A shallow protein surface that mixes small nonpolar groups with charged ones poses a problem of balance: a binder must shield the former from water without leaving the latter buried and unpaired. The site considered here, on a bacterial phosphotyrosine protein phosphatase I domain-containing protein, presented such a mixture across its helices and loops. Its partner was a 67-residue helical minibinder.

Target sequence: MKVLFVCKANVGRSQVAQVRFEQLSNHESYCAGIGVAEQVAQRPSSKLKDIPNLRAVEYVKTKLGVDLSERDRRQLTPGMIDDMDLAIIIHDKAEWPDYLKEDGKVVFWDIPDTPGMDDEAAGKLWDQVQLRVKELVQEIG

Starting binder sequence: SREYSPKTRRNLEQLAKIPGMPEIFRRYDSPDEEVRAEAEELARSLGFSEAQIEAAADVFRELRARQ

Co-folded model of the target and the binder:
């Protein structure tokens, strides 16, 4: 299967999900963000190392042993969804763009973003993302 | 003139509605070579292939010309 993990900024939730899913399965996976291009158009770097807060990068390094610093953030497009068997949207449905509709391919995970959380709270939320990924892997086999 | 399938054209036109994408694709038409090269690399890193970048730029030019 090809599985796409999506959040808003493609920094935390979707990166954690993609890394963990890749570790736990032989399925192909990718990640993207709903609102990446808006940020990158004003400050032209898609690299995770160039964001102002690196705590998600450090979480993934510490908890999962993967260095994301040179990875690019990707902008979600309708074409990316067309290429996938499953798209997991880890972001508030009220903020979904018009081309996202929940259906048999597009699935919602109600796990909030981390702005305004301290590092411990953010880490627990990303632990929850890991648990949901493990459940997904057990479900799809 | 280039022709795209109806689905492909719809997907390319939807790119114009994504915040930030019109600005990036506008830079493809900059008279400054460095600005054009930066815009191409940025779009590629955001997940676009060279074919997708070229097709999007074509559609964006067409949409701008209609305004």
């Amino acid at each position: 299967m090809k599985v796409l993990f999506v959040c808003k900024a493609n920094v935390g939730r979707s990166q954690v999900a993609q890394v963990r899913f890749e570790q736990l399965s032989n399925h192909e996976s990718y990640c993207a963000g709903i609102g990446v291009a808006e940020q990158v158009a004003q400050r032209p770097s898609s690299k995770l190392k160039d964001i102002p807060n690196l705590r998600a990068v450090e979480y993934v390094k510490t908890k999962l042993g993967v260095d994301l610093s040179e990875r690019d953030r990707r902008q979600l497009t309708p074409g990316m969804i067309d290429d996938m068997d499953l798209a997991i949207i880890i972001h508030d449905k009220a903020e979904w763009p018009d081309y996202l509709k929940e259906d048999g391919k597009v699935v919602f995970w109600d796990i909030p973003d981390t702005p305004g959380m301290d590092d411990e709270a953010a880490g627990k939320l990303w632990d929850q993302v890991q648990l949901r990924v493990k459940e997904l892997v057990q479900e799809i086999g | 003139s280039r022709e795209y399938s109806p689905k492909t054209r719809r997907n390319l036109e939807q790119l114009a509605k994504i915040p930030g994408m019109p600005e990036i694709f506008r830079r493809y038409d900059s008279p400054d070579e460095e600005v054009r090269a930066e815009a191409e690399e940025l779009a590629r890193s955001l997940g676009f292939s060279e074919a997708q970048i070229e097709a999007a730029a074509d559609v964006f030019r067409e949409l701008r010309a209609r305004q």

All structures and outcomes came from computation, not from measurement. Each candidate was made from the best design so far, called the baseline, and compared with it. Substitutions were always in the binder, and target residues are identified as such.

## Candidate 1: Q14A

Q14A had no appreciable consequence for predicted complex formation. In helix 1, Q14 had rested against target P78, which the shorter alanine scarcely reached. That contact apparently contributed little, and the starting design remained the baseline.

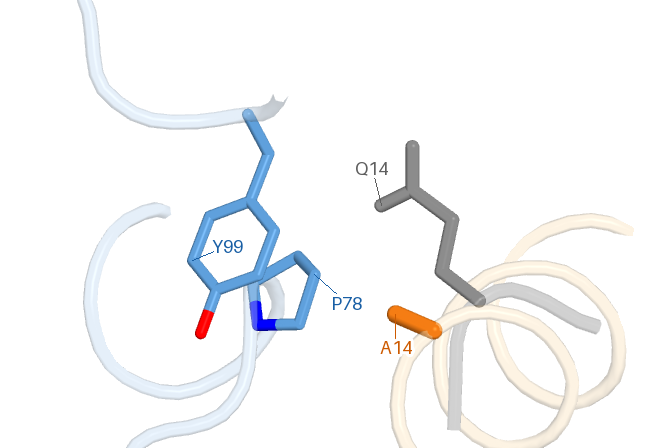
Q14A beside target P78 and Y99, with the old side chain in gray, the new one in orange and target residues in blue. Here and below, any dashes link polar atoms that lie close in one sampled model; a bond that most other predictions lack is treated as absent in the text.

## Candidate 2: P19Y

Where P19Y was made, predicted affinity slipped. P19, in the loop after helix 1, had lain against target E38 and shared a backbone hydrogen bond with it. The variant could not be placed reliably, so a poor fit of the bulky ring was only a possible explanation.

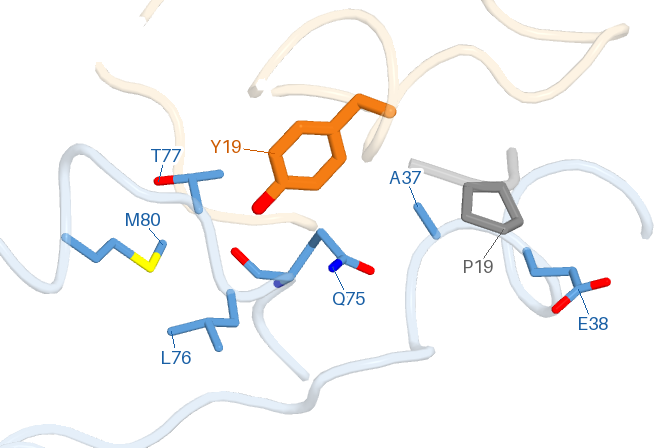
P19Y overlaid on the baseline pose, near target A37, E38 and Q75.

## Candidate 3: Q14V, G20N, R27L

Our calculations indicated that Q14V, G20N and R27L together disfavored complex formation. Q14 had touched target P78, loop residue G20 had grazed target A37, E38 and A41, and R27 in helix 2 had hydrogen-bonded to the backbone of target A41. A leucine side chain cannot make that bond, but without a dependable pose the cause remained open.

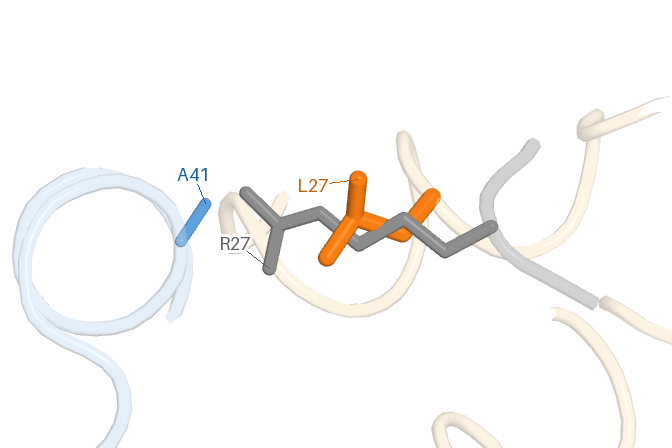
R27L overlaid on the baseline pose, beside target A41.

## Candidate 4: L46F

The predicted consequence of L46F for complex formation was a gain. In helix 3, L46 had nestled against target V36, A37, V40 and Q75. Phenylalanine kept these neighbors and reached target R74, although the backbone hydrogen bond to target Q75 disappeared. Binder M21 moved from target A37 to Q75, and binder L42 left target V40. The broader nonpolar surface of the ring plausibly outweighed the losses, and L46F entered the baseline.

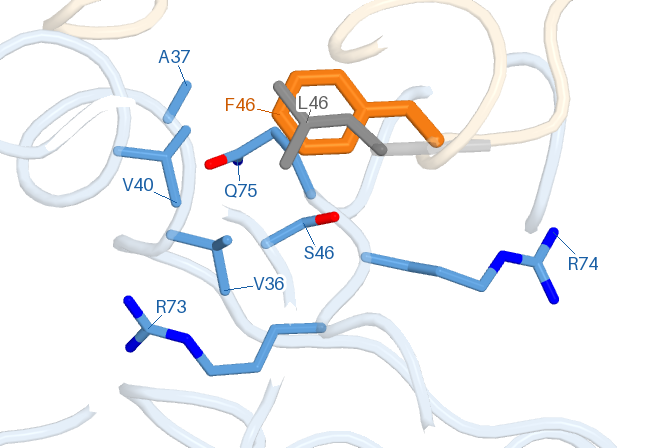
L46F among target V36, A37, V40, R74 and Q75.

## Candidate 5: N11H, A43I

With N11H and A43I, predicted affinity climbed steeply. Histidine preserved the contact between helix 1 and target P78 but lacked the asparagine's hydrogen bond to target D82. Position 43, in helix 3, had no persistent target contact before or after, although its neighbor L42 regained target V40. These changes did not explain so large a gain, and neither substitution could be credited alone. Both were carried forward with L46F.

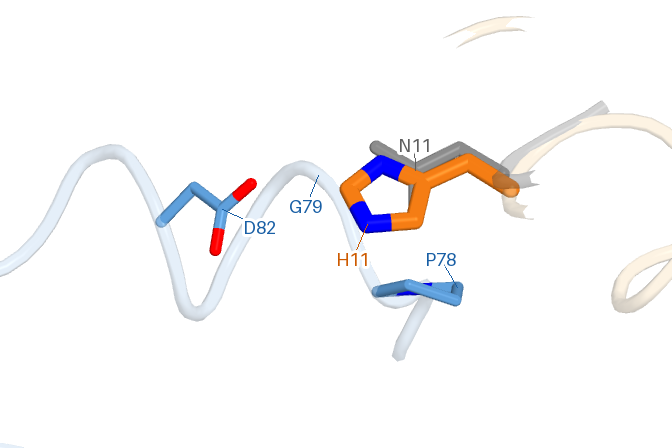
N11H beside target P78, G79 and D82.

## Candidate 6: E38A, S45L

By our calculations, E38A with S45L strongly disfavored association. Both lay in helix 3. Alanine gave up the contact of binder E38 with target P44, while leucine stayed against target D72 but had no hydroxyl to replace the serine's hydrogen bond to target S46. Binder L42 also lost target P44 and S45, suggesting a loosened hold on that whole loop. The baseline was kept.

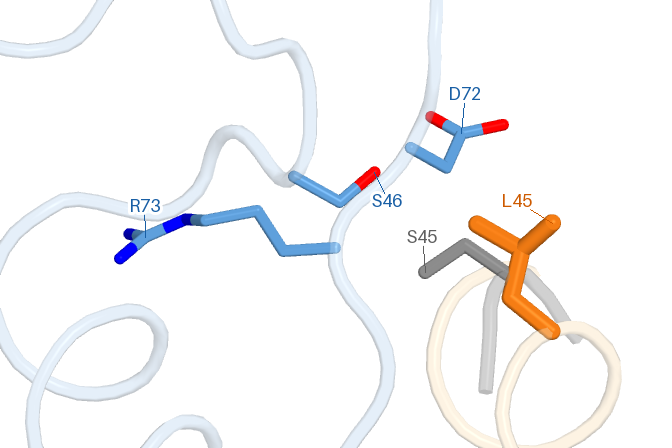
S45L beside target S46, D72 and R73.

## Candidate 7: E38Q, F46Y

E38Q and F46Y brought a large predicted loss in complex formation. Glutamine failed to maintain the contact with target P44. Tyrosine retained target R74 and Q75 but withdrew from target V36, A37 and V40, perhaps because a hydroxyl is costly to bury among nonpolar side chains. Either substitution could have contributed.

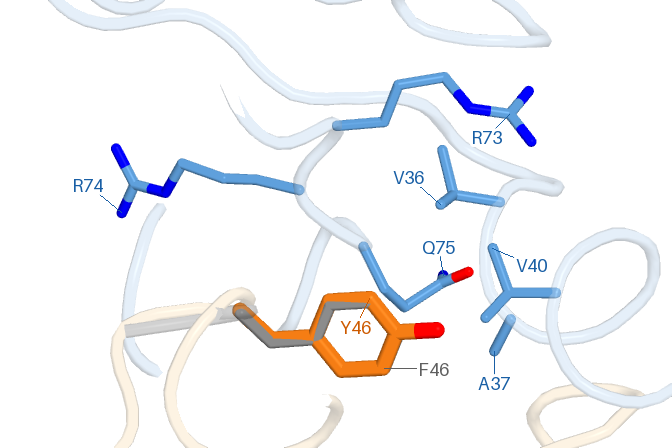
F46Y with target V36, A37, V40, R74 and Q75.

## Candidate 8: L15F, K17P, F48V

Where L15F, K17P and F48V were made, modelled affinity fell sharply. L15 in helix 1 and F48 in a loop had both leaned on target T77, while K17 had only brushed target D98. No reliable pose emerged. Proline, which lacks a backbone amide hydrogen, may have disturbed helix 1, and the resized side chains may have fitted poorly around the threonine.

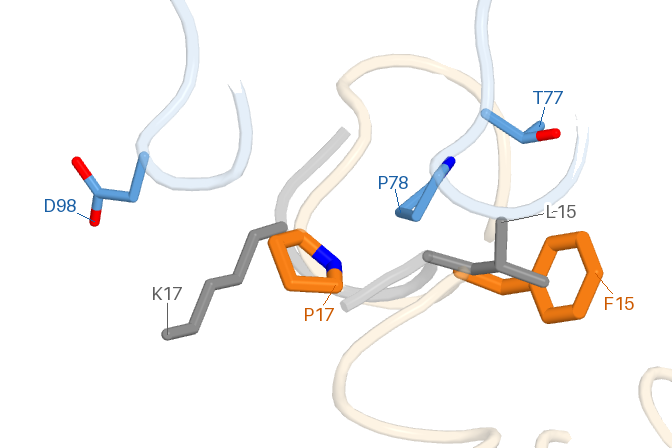
L15F and K17P with target T77, P78 and D98.

## Candidate 9: H11I, I18L

The calculations indicated that H11I and I18L greatly disfavored the complex. H11 had contacted target P78, and loop residue I18 had contacted target Q75. The variant's placement was uncertain, so the contacts could not distinguish the loss of a polar ring from the change in branching at position 18.

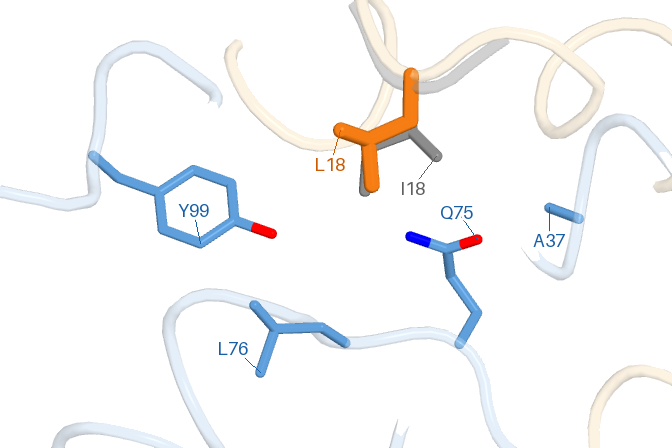
I18L near target A37, Q75, L76 and Y99.

## Candidate 10: K7H, M21T, I24F

For K7H, M21T and I24F, the computed consequence was a large loss. K7 in helix 1 had formed a salt bridge with target D82, which a shorter, mostly neutral histidine would struggle to replace. In helix 2, M21 had met target Q75 and I24 had covered target A37 and A41. Both charge and shape changed, and no trustworthy pose separated their effects.

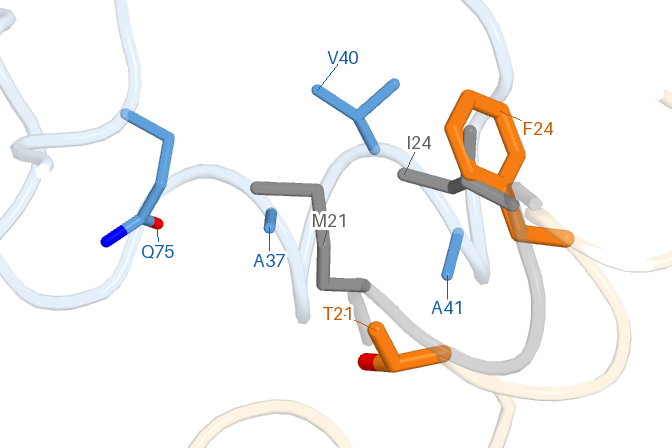
I24F and M21T with target A37, V40, A41 and Q75.

## Candidate 11: I18L, E38Y, L42M

With I18L, E38Y and L42M, predicted affinity dropped steeply. Each new side chain kept its predecessor's partners, and methionine in helix 3 also reached target S46. Helix 2 gained contacts too, but the hydrogen bond from binder S45 to target S46 was lost. Additional packing, it seemed, need not compensate for a displaced polar interaction.

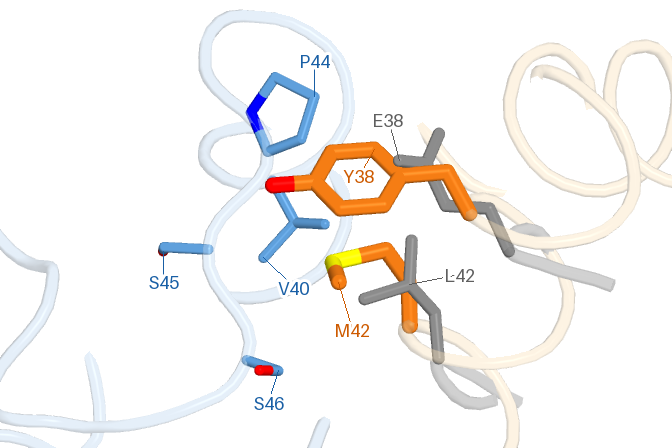
L42M and E38Y with target V40, P44, S45 and S46.

## Candidate 12: Q14F, R27V, S45A

Our calculations indicated that Q14F, R27V and S45A strongly disfavored complex formation. They enlarged the residue facing target P78 and removed the side chains that had hydrogen-bonded to target A41 and S46. Losing those bonds was a plausible cause, although the variant had no well-defined pose to confirm it.

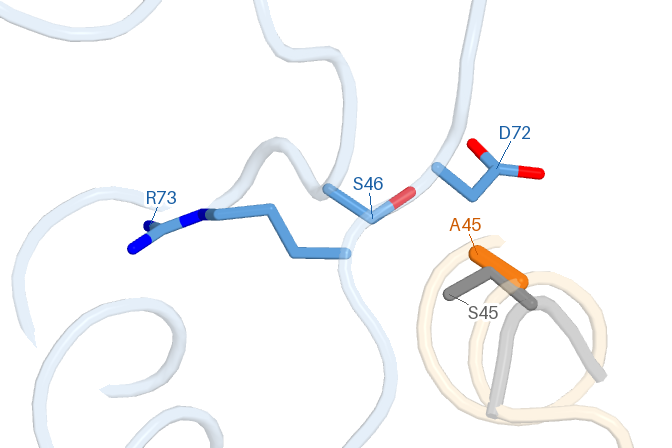
S45A overlaid on the baseline pose, near target S46, D72 and R73.

## Candidate 13: I24P, F46Y

The predicted result of I24P and F46Y was a large loss of binding, with no dependable placement of the binder. Proline may have distorted helix 2 where I24 had met target A37 and A41. Tyrosine again added a hydroxyl to the ring that had faced target V36, A37 and V40.

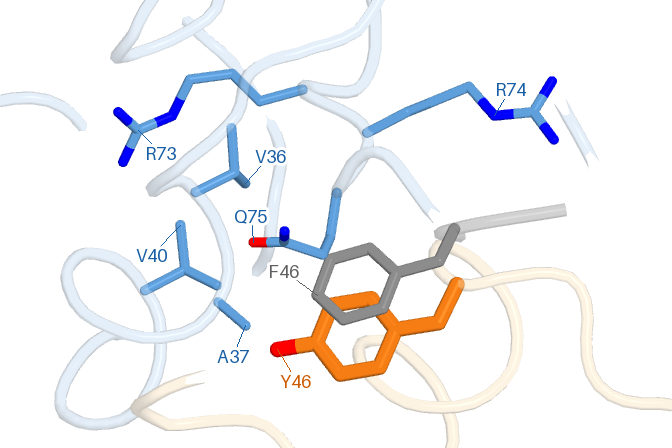
F46Y near target V36, A37, V40, R74 and Q75.

## Candidate 14: Q14V, I18Q, R27I

Where Q14V, I18Q and R27I were made, expected affinity fell far below the baseline. Positions 14 and 18 lost target P78 and Q75, respectively, and the binder shifted. I27 lay against target L131 and E135 instead of bonding to target A41, while helix 3 released target P44. The new contacts apparently did not repay those surrendered.

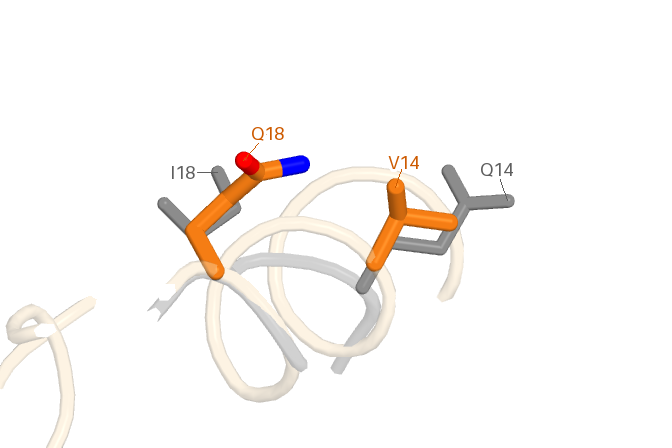
I18Q and Q14V with the old binder overlaid on the new pose, and no target residue close enough to draw.

## Candidate 15: R27L, L42F

R27L with L42F was calculated to disfavor association strongly. Leucine lost the hydrogen bond to target A41. F42 reached target V36, A37, R74 and Q75, territory already occupied by binder F46, which lost target V36. Binder S45 also parted from target S46 and D72. The two rings may have competed for one patch.

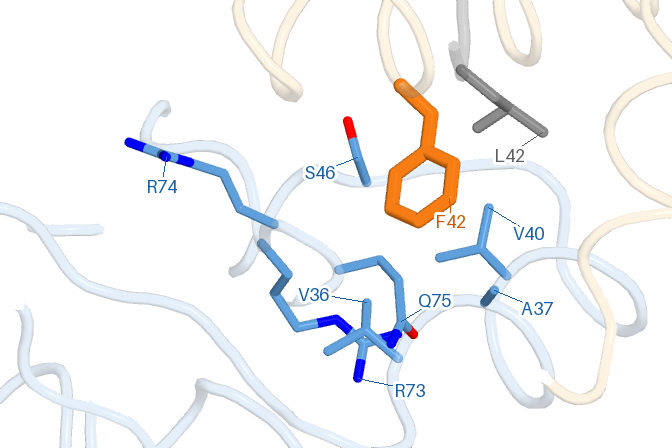
L42F among target V36, A37, V40, S46, R74 and Q75.

## Candidate 16: I18V, R27H

I18V and R27H produced a loss in predicted complex formation. Valine still touched target Q75, but histidine hardly reached target A41 and made no hydrogen bond to it. Helix 3 also lost contacts at target P44 and S45. Arginine's reach may have mattered, though it was never tested alone.

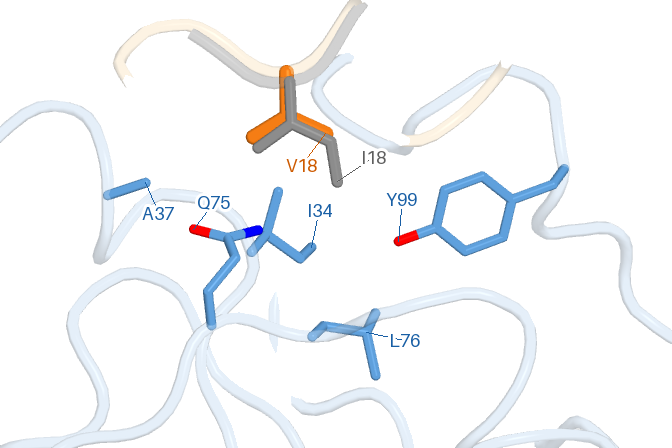
I18V near target I34, A37, Q75, L76 and Y99.

## Candidate 17: H11F

Where H11F was made, predicted affinity fell sharply. Phenylalanine kept target P78 and added target G79, but the salt bridge between binder K7 and target D82 disappeared. This single substitution suggested that position 11 needed polarity beside the aspartate, a reading consistent with the earlier candidate containing H11I. Candidate 5 remained the baseline.

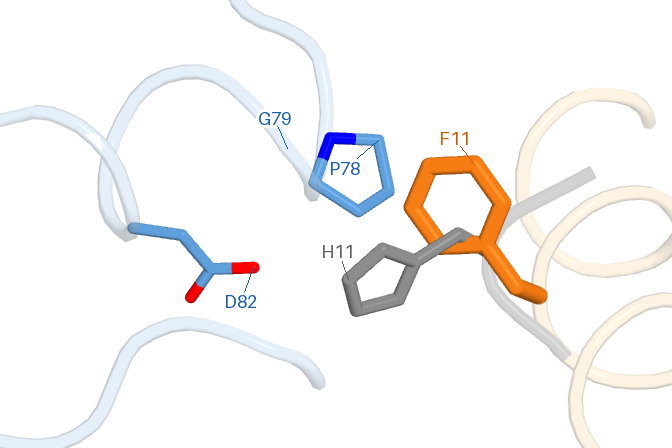
H11F beside target P78, G79 and D82.

## Candidate 18: P19K, F46L, V59Y

Our calculations indicated that P19K, F46L and V59Y together favored complex formation. Lysine preserved both the packing and the backbone hydrogen bond with target E38. The restored L46 gave up target A37 and R74 but recovered its backbone hydrogen bond with target Q75. Position 59, in helix 4, had no lasting target contact in either form. All three were carried forward, but their joint gain did not establish that leucine itself surpassed phenylalanine.

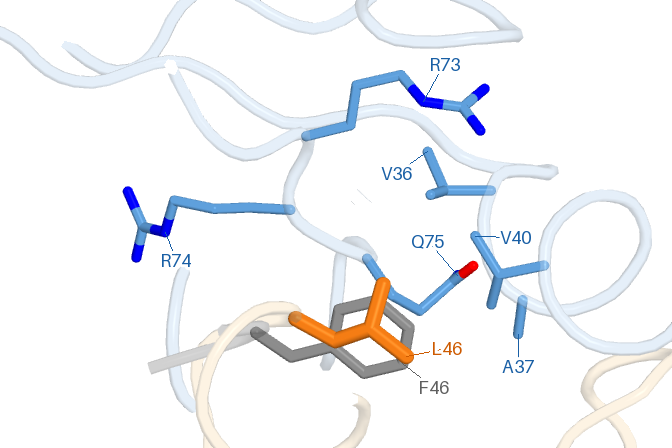
F46L with target V36, A37, V40, R74 and Q75.

## The resulting interface

Candidate 18 was the best design overall. It differed from the start by N11H, P19K, A43I and V59Y, and was predicted to bind far better, with a confidently modelled interface.

Final binder sequence: SREYSPKTRRHLEQLAKIKGMPEIFRRYDSPDEEVRAEAEELIRSLGFSEAQIEAAADYFRELRARQ

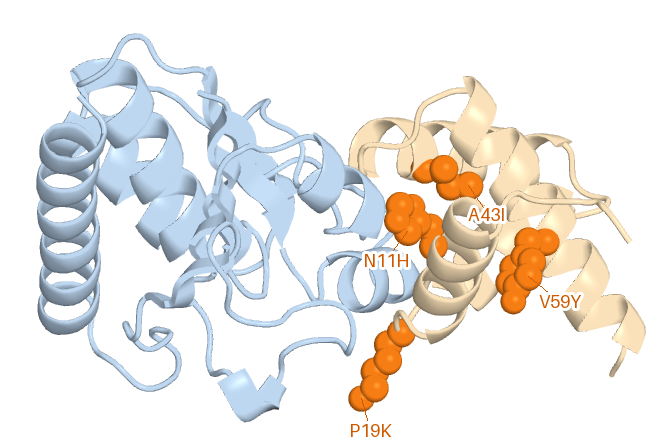
The final complex, with the target in pale blue, the binder in pale orange and side chains differing from the start as orange spheres.

The predictions favored a nonpolar center of closely matched shape. Leucine or phenylalanine at binder position 46 covered target V36 and V40, with phenylalanine ahead in the only isolated comparison. Around it, I24 met target A37 and A41, I18 and M21 met target Q75, L15 and F48 met target T77, and L42 joined binder E38 against target P44.

At the margins, the predictions favored polar partners: K7 and H11 for target D82, with the histidine hydrogen-bonded in the final model, K17 for target D98, and R27 for the backbone of target A41. Proline or lysine at position 19 supported the backbone bond to target E38. Serine was retained at binder position 45, although its hydrogen bond was absent from the final model, and position 14 tolerated alanine.

The clearest changes to avoid, according to the predictions, were phenylalanine at position 11 and tyrosine at 19. Tyrosine at 46, larger or longer residues at 42, prolines within helices, and replacements of binder I18, R27, E38 or S45 were also disfavored, but were tested only in combinations. Across the site, added contact was a poor predicted trade when it came at the expense of a neighboring side chain's hydrogen bond or salt bridge.